Designing a nanobody against a KaiB domain protein

A glutamate on one helix of the target, a bacterial KaiB domain-containing protein, marks one end of a site that also takes in several arginines and a hydrophobic strand edge. The binder is a nanobody. All structures and binding effects here are computed rather than measured, so they may be mistaken.

Target sequence: MFQLRLYVAGQTQRSRDAMRDLSALLEATMAGRYSLVIVDVLKEPEQAREYDVFATPTLVKSNPPPVRKVVGNFRDPERVLAGLGMRP

Starting nanobody: QVQLQESGGGLVQAGGSLRLSCKASGITVRSSIMTWYRQAPGKERELVALIFSRGGTATVDSVKGRFTISRDNVQNTVYLEMNNLKPEDTAVYYCNAELRFDDPEYWGQGTQVTVSS

Folding the sequences together gives this model.
């Protein structure tokens, strides 16, 4: 079970684009094997400090170890999976 | 036409539980992205939880471990199980459906949840 956190800044088109691209990747590659928590840093800025998140959108894999982060966008599945330390 | 009907709201004391239902017609919950939003008085509507067409789920951090989204594909219904409710959970809760994130969305009329201290 992968534990994932998506950090966004508000409910903007950029945030929806991130969720769209990320959901397509997760459902294609890890359906039923992940949990996703969404953190809006404008409402919960304390949550961003836990993993040193300083840009949005950022995806964090908090489990299994090691912690990995992917920043920017999730349009390229190979880049995202590599960034999370998963299948190349 | 697509219709979404929320139910299950009400008044509950802090620490209590409620289960919201969203019955869909004109759209199949199994093939849709189903989302619960909430809106407190004077606040913007905010995402609470969603379930993707292939069964993955997401929640906002403030309700993690307390709220669970699920669905029943036979009854064509989505649920939000809310436990350990807090006064800050007081809001109108809305069900939302879309086939893909860029497609037109459909909204229910909302169900009120009030958590008293």
């Amino acid at each position: 079970m992968f534990q994932l956190r998506l950090y966004v800044a508000g409910q903007t088109q950029r945030s929806r684009d991130a969720m769209r691209d990320l959901s397509a990747l997760l459902e294609a590659t890890m359906a039923g094997r992940y949990s996703l928590v969404i953190v809006d840093v404008l409402k919960e800025p304390e949550q961003a400090r836990e993993y040193d998140v300083f840009a949005t959108p950022t995806l964090v894999k908090s489990n299994p170890p090691p912690v990995r982060k992917v920043v920017g966008n999730f349009r390229d599945p190979e880049r995202v999976l590599a960034g999370l330390g998963m299948r190349p | 036409q697509v219709q979404l009907q929320e139910s299950g709201g009400g008044l509950v004391q802090a620490g209590g539980s409620l289960r919201l239902s969203c019955k869909a017609s004109g759209i199949t919950v199994r093939s849709s992205i189903m989302t619960w939003y909430r809106q407190a008085p004077g606040k913007e509507r905010e995402l609470v939880a969603l379930i993707f067409s292939r069964g993955g789920t997401a929640t906002v951090d403030s309700v993690k471990g307390r709220f669970t989204i699920s669905r029943d594909n036979v009854q064509n219904t989505v649920y939000l199980e809310m436990n350990n409710l807090k006064p800050e959970d007081t809001a109108v809760y809305y069900c939302n459906a879309e086939l893909r994130f860029d497609d037109p969305e459909y909204w229910g009329q909302g169900t009120q949840v009030t958590v008293s201290s």

Numbering runs sequentially along each chain, without an antibody scheme. Residues are the nanobody's unless assigned to the target.

At the start, CDR2 meets the target's Ser23 and Glu27 and pairs with its strand at Leu36 and Ile38. CDR3 lies against the target's Arg16, Met19 and Arg20, and the framework adds salt bridges. Each candidate is made from, and compared with, the parent sequence, meaning the best design so far.

Problem: Is the nanobody predicted to bind better with F52L, G56Q and A58T?

Solution: No, far worse. In the parent, Phe52 rests on the target's Ser23, Gly56 makes a backbone hydrogen bond to its Glu27, and Ala58 sits against its Leu36 and Ile38. The candidate has no reliable pose, and any of the three changes could be responsible.

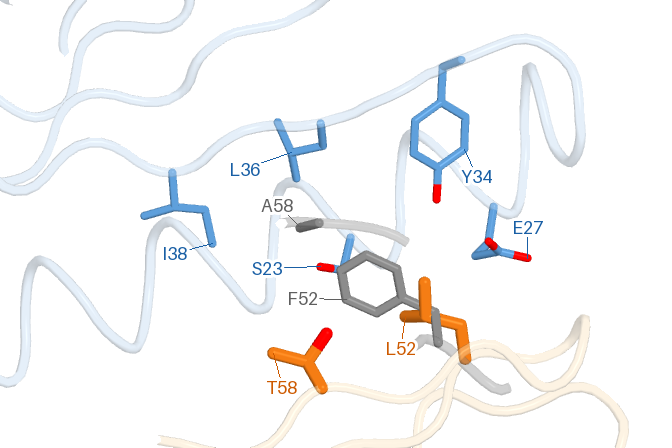
F52L and A58T near the target's Ser23, Glu27, Leu36 and Ile38, with old side chains gray, new ones orange and target residues blue. Here and below, any dashes link polar atoms that lie close in one sampled model; the text follows the consensus of the predictions, so the two can differ.

Problem: G56Y with A58Y would impair predicted recognition of the target. True?

Solution: True, and severely. Two tiny residues, facing the target's Glu27 and its strand, become bulky rings, and no dependable complex emerges. Crowding is a plausible cause.

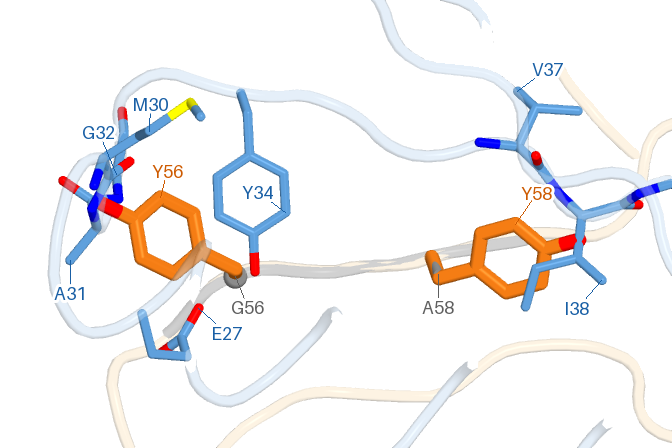
G56Y and A58Y laid onto the parent's pose, near the target's Glu27, Tyr34 and Ile38.

Problem: Rate S53G as positive, negative or null for predicted affinity.

Solution: Null, most likely. Neither serine nor glycine makes lasting contact with the target from this CDR2 position, so the hydroxyl seems dispensable. The parent stays.

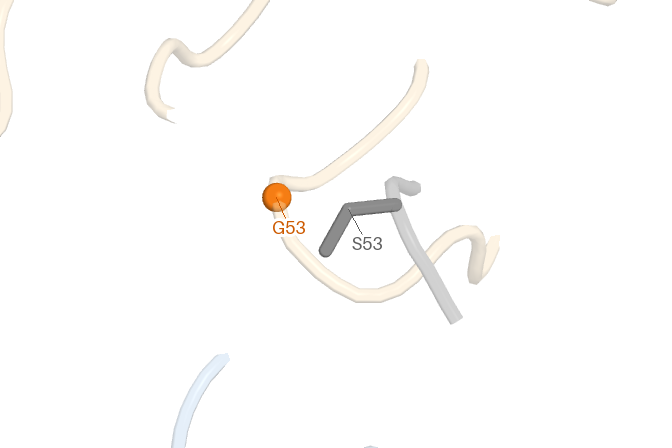
S53G, with no target residue close enough to draw.

Problem: Do F52D and F101L improve predicted binding?

Solution: No, it is much worse. Phe52 loses its ring beside the target's Ser23, and Phe101 loses the ring that covers the target's Met19 and Arg20. The pose becomes uncertain, perhaps because both hydrophobic surfaces shrink at once.

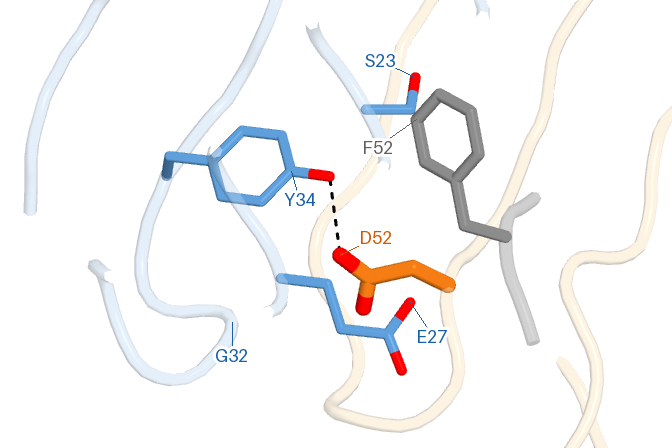
F52D near the target's Ser23, Glu27 and Tyr34.

Problem: S32Y, S53L and R100Q would impair modelled recognition. True?

Solution: Not true; it improves. Leu53 makes a backbone hydrogen bond to the target's Glu27 that Ser53 lacked, although Asp61 loses touch with the target's Gln47. Positions 32 in CDR1 and 100 in CDR3 have no stable contacts before or after. Leucine may settle the loop, but the credit cannot be divided. All three changes enter the parent.

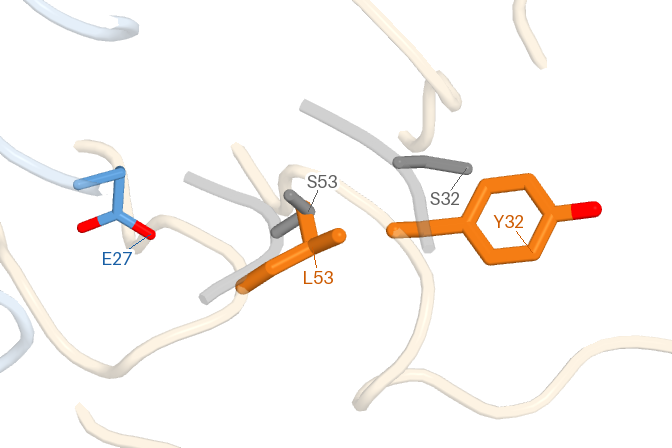
S53L and S32Y, shown with the target's Glu27.

Problem: Rate G56L with D102E for predicted affinity: positive, negative or null?

Solution: Negative, most likely. In the new parent, Gly56 only grazes the target's Glu27 and Tyr34, and Asp102 only brushes its Gln13, Arg16 and Arg20. Enlarging both leaves the pose in doubt, so light contact need not mean spare room.

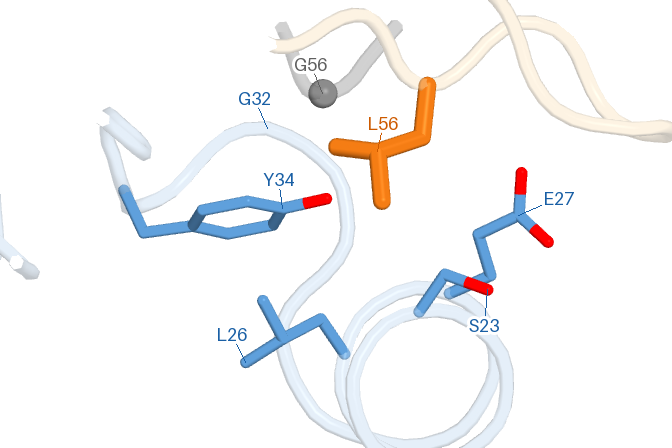
G56L near the target's Leu26, Glu27 and Tyr34.

Problem: Is binding expected to be better with F52W and T59D?

Solution: No, far worse. Phe52 now nestles against the target's Ser23, Glu27 and Tyr34, while Thr59 pairs backbone to backbone with its Leu36 and Ile38. The candidate finds no convincing placement. Tryptophan may be too large, or aspartate, a poor strand former, may disturb the pairing.

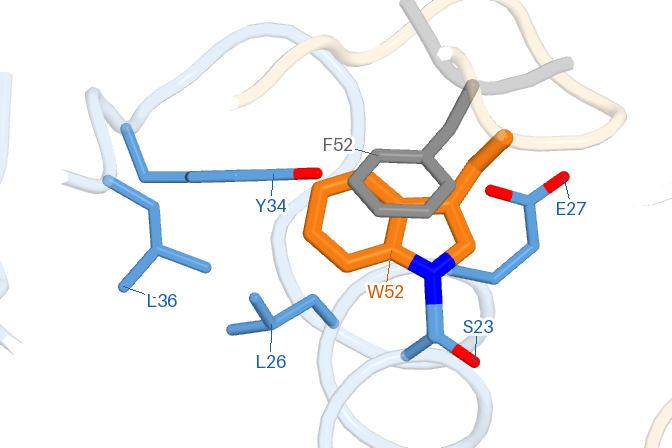
F52W near the target's Ser23, Glu27, Tyr34 and Leu36.

Problem: G55I, G56D and F101I would impair predicted recognition. True?

Solution: True, by a wide margin. Both glycines skim the target's Glu27, and Phe101 lies on its Met19 and Arg20. No trustworthy pose remains. Lost loop flexibility, an acid near that glutamate and the missing ring are all possible causes.

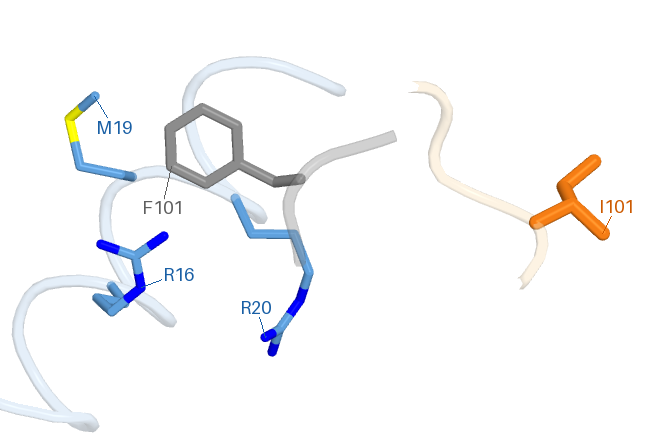
F101I laid onto the parent's pose, beside the target's Arg16, Met19 and Arg20.

Problem: Are F52R, G55T and T59N together positive, negative or null for computed affinity?

Solution: Strongly negative, most likely. The changes touch the ring against the target's helix, a glycine near its Glu27 and the residue paired with its strand. Arginine might seem a match for that glutamate, but this combination yields no clear binding mode.

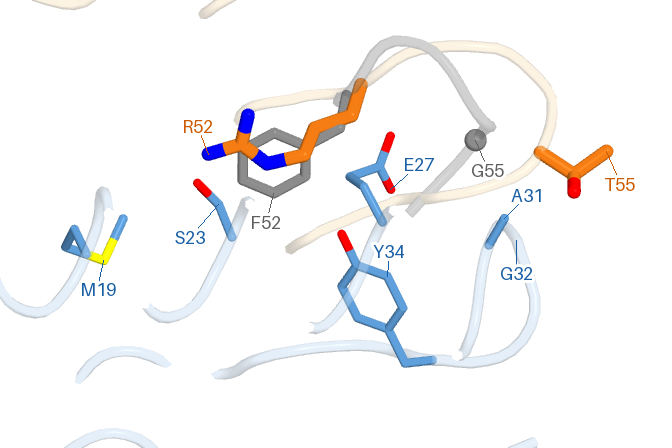
F52R and G55T laid onto the parent's pose, near the target's Ser23, Glu27 and Tyr34.

Problem: Is the nanobody predicted to bind better with G56R?

Solution: No, far worse. Gly56 hardly meets the target's Glu27 and Tyr34, yet this change alone makes the pose unreliable. Glutamine, tyrosine, leucine and aspartate here also appear in losing candidates, which suggests that the loop needs glycine's small size or backbone freedom.

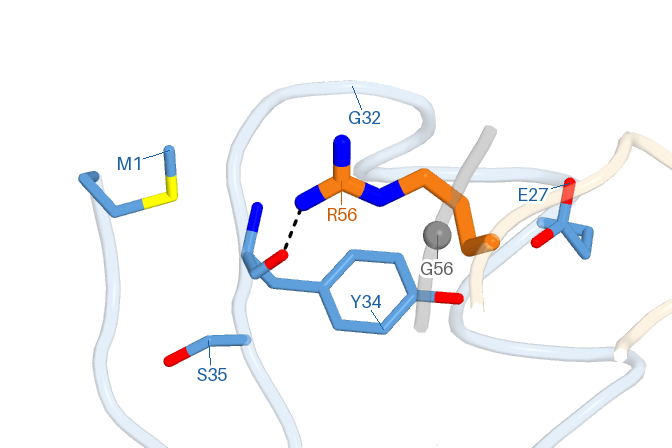
G56R near the target's Glu27, Gly32 and Tyr34.

Problem: R54K with D103G would impair modelled recognition. True?

Solution: Not true; it gets better. Lys54 keeps arginine's packing and backbone hydrogen bond with the target's Glu27 and also reaches its Ala31. Position 103 makes no regular contact either way. Phe52 gains the target's Leu36 and Asp61 regains its Gln47, while Thr57 loses a backbone bond to that Leu36. Either change could drive the gain, and both are carried forward.

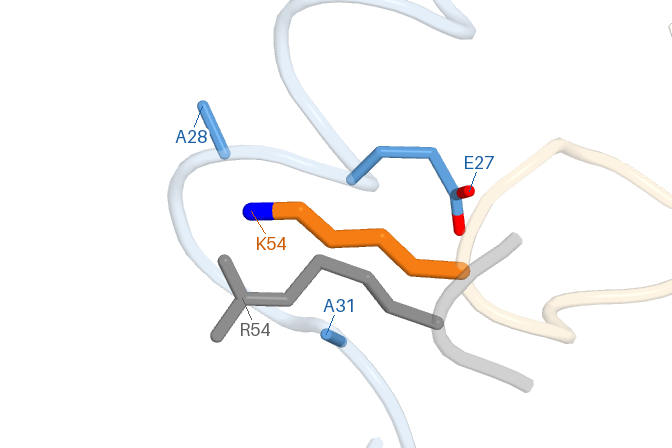
R54K beside the target's Glu27, Ala28 and Ala31.

Problem: Rate L50T, A58D and T59V as positive, negative or null for predicted affinity.

Solution: Very negative, most likely. Leu50 has no consistent target contact, but Ala58 and Thr59 both engage the target's Leu36 and Ile38. The complex cannot be placed with confidence. A charge against those hydrophobic side chains is a reasonable suspect, though it is not tested alone.

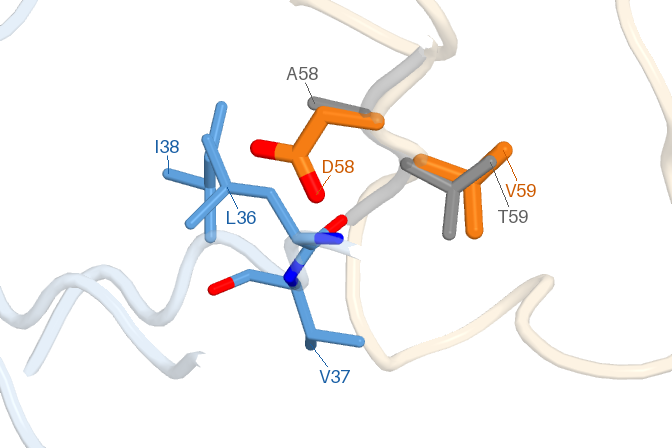
A58D and T59V laid onto the parent's pose, along the target's Leu36, Val37 and Ile38.

Problem: Does F52N improve predicted binding?

Solution: No, it is far worse. Phe52 spans the target's Ser23, Glu27, Tyr34 and Leu36, bridging helix and strand, and with asparagine no firm pose is found. Taken with the losing candidates carrying leucine, aspartate, tryptophan or arginine, this suggests a spot suited to phenylalanine's size and flat, nonpolar shape.

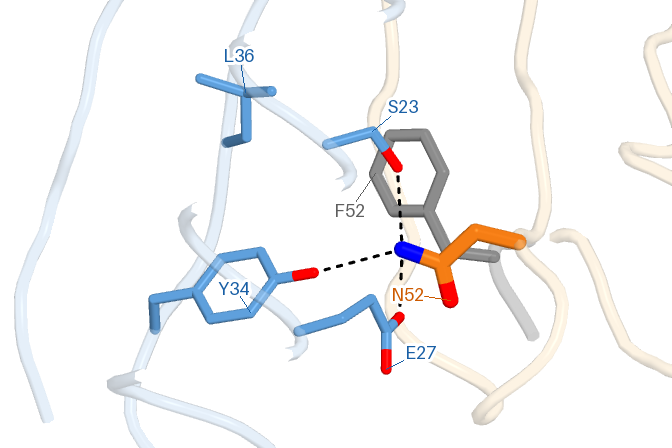
F52N near the target's Ser23, Glu27, Tyr34 and Leu36.

Problem: K54I would impair predicted recognition. True?

Solution: True, and greatly. Lys54 lies along the target's Glu27 and Ala31, with a backbone bond to the glutamate, whereas isoleucine leaves the pose unresolved. Since arginine also fits, this position probably favors a long, flexible, positive side chain over a branched hydrophobic one.

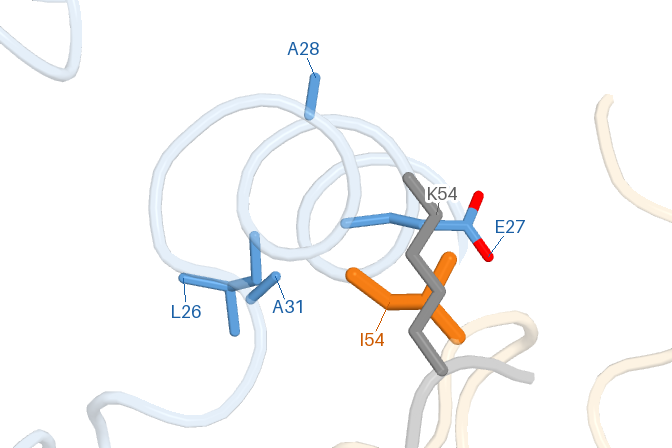
K54I near the target's Glu27, Ala28 and Ala31.

Problem: Is E105Q positive, negative or null for computed affinity?

Solution: Strongly positive, most likely. Glu105 in CDR3 has no persistent contact, and Gln105 just brushes the target's Arg16. In the framework, Glu44 gains a hydrogen bond to the target's Gln11. These modest differences do not explain so large a gain, though removing a charge may ease repulsion within the acidic CDR3. E105Q joins the parent.

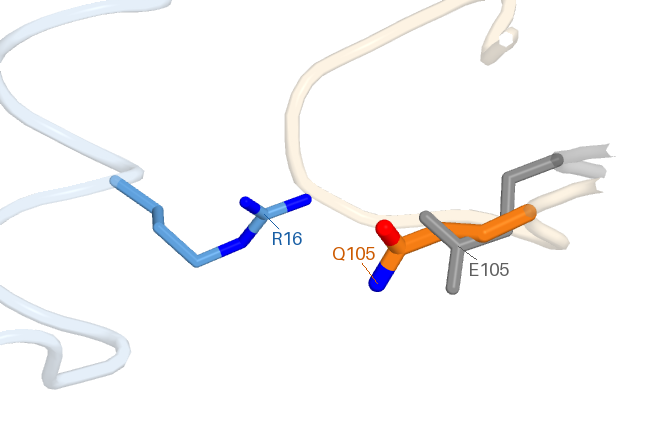
E105Q beside the target's Arg16.

Problem: Is binding expected to be better with L99R and P104Q?

Solution: No, worse. Neither original CDR3 residue holds the target; Arg99 now grazes its Arg20, and Gln104 stays clear. Ile33 and Glu98 gain packing on that Arg20, and Glu46 on the target's Lys43, but Glu44, Arg45 and Leu47 all lose hydrogen bonds to the target's Gln11. An altered loop may be shifting the whole nanobody.

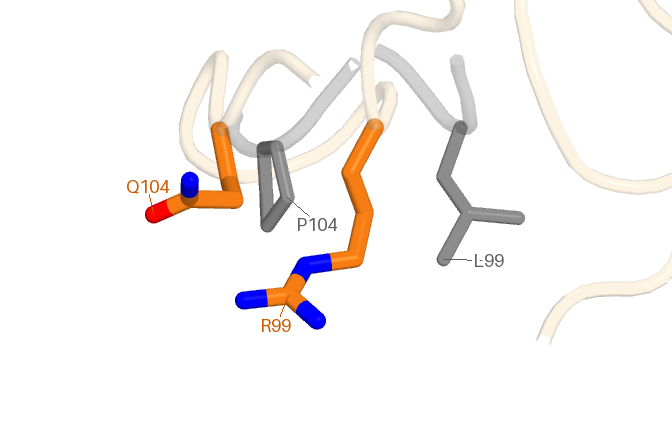
L99R and P104Q, with no target residue near enough to draw.

Problem: A58G with F101D would impair modelled recognition. True?

Solution: True, severely. Ala58's packing on the target's Leu36 and Ile38 dwindles to a faint touch on the leucine. Phe101 covers the target's Arg16, Met19 and Arg20 and bonds to Arg16 through its backbone, but Asp101 merely skims Arg20, despite their opposite charges. Leu50 gains packing and Arg45 and Gly55 gain backbone bonds, but two hydrogen bonds to the target's Gln11 and the salt bridge to its Lys43 disappear.

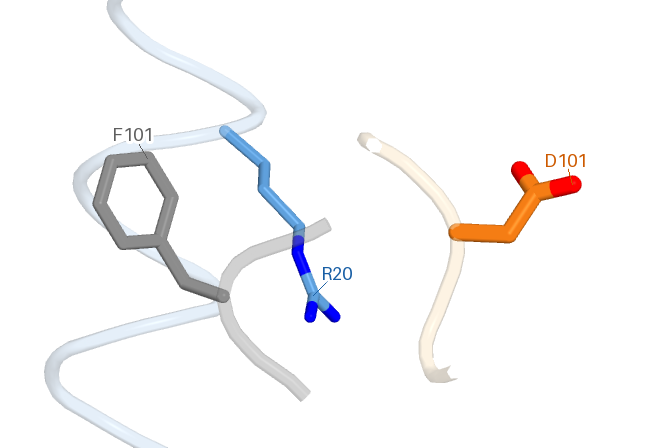
F101D beside the target's Arg20, with the parent laid onto the new pose.

Problem: Rate T28I with A58G as positive, negative or null for predicted affinity.

Solution: Negative, most likely. Position 28 in CDR1 stays off the target, and Gly58 again gives up alanine's packing on the target's Leu36 and Ile38, despite some added contact from Lys54. The missing methyl group is the likelier cause. The milder loss here suggests that F101D adds harm in the previous candidate.

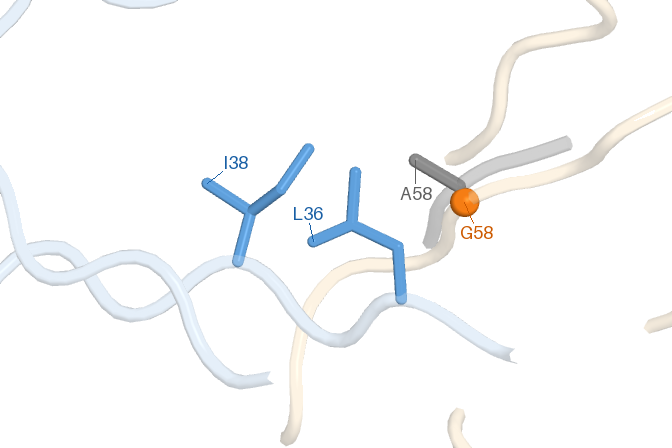
A58G beside the target's Leu36 and Ile38.

The best design overall carries S32Y, S53L, R54K, R100Q, D103G and E105Q. It is predicted to bind far better than the start, with a confidently modelled interface.

Final nanobody: QVQLQESGGGLVQAGGSLRLSCKASGITVRSYIMTWYRQAPGKERELVALIFLKGGTATVDSVKGRFTISRDNVQNTVYLEMNNLKPEDTAVYYCNAELQFDGPQYWGQGTQVTVSS

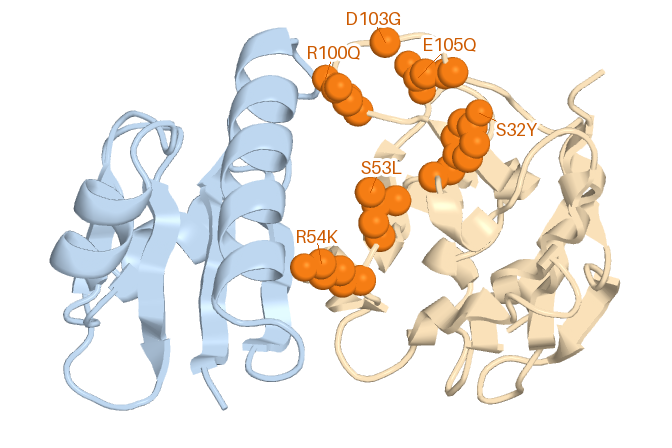
The final complex, with the target pale blue, the nanobody pale orange and side chains that differ from the start as orange spheres.

For this target, the predictions favor a closely fitted CDR2: phenylalanine at 52 between helix and strand, lysine or arginine at 54 along the target's Glu27, and glycine at 56. Alanine at 58 suits the target's Leu36 and Ile38, with Thr59 and Asp61 pairing along the same strand. In CDR3, they favor Phe101 over the target's Arg16, Met19 and Arg20, flanked by salt bridges from Glu98 and Asp102, and neutral glutamine at 105. The favored framework keeps residues 44, 45 and 47 bonded to the target's Gln11, Glu46 paired with its Lys43, and Asp61 with its Arg5.

The predictions argue against adding side chains at 56, shrinking or enlarging Ala58, and replacing either phenylalanine, even for an apparent charge match, although the evidence at 58 and 101 comes from combined changes. They favor preserving this core and varying the positions around it.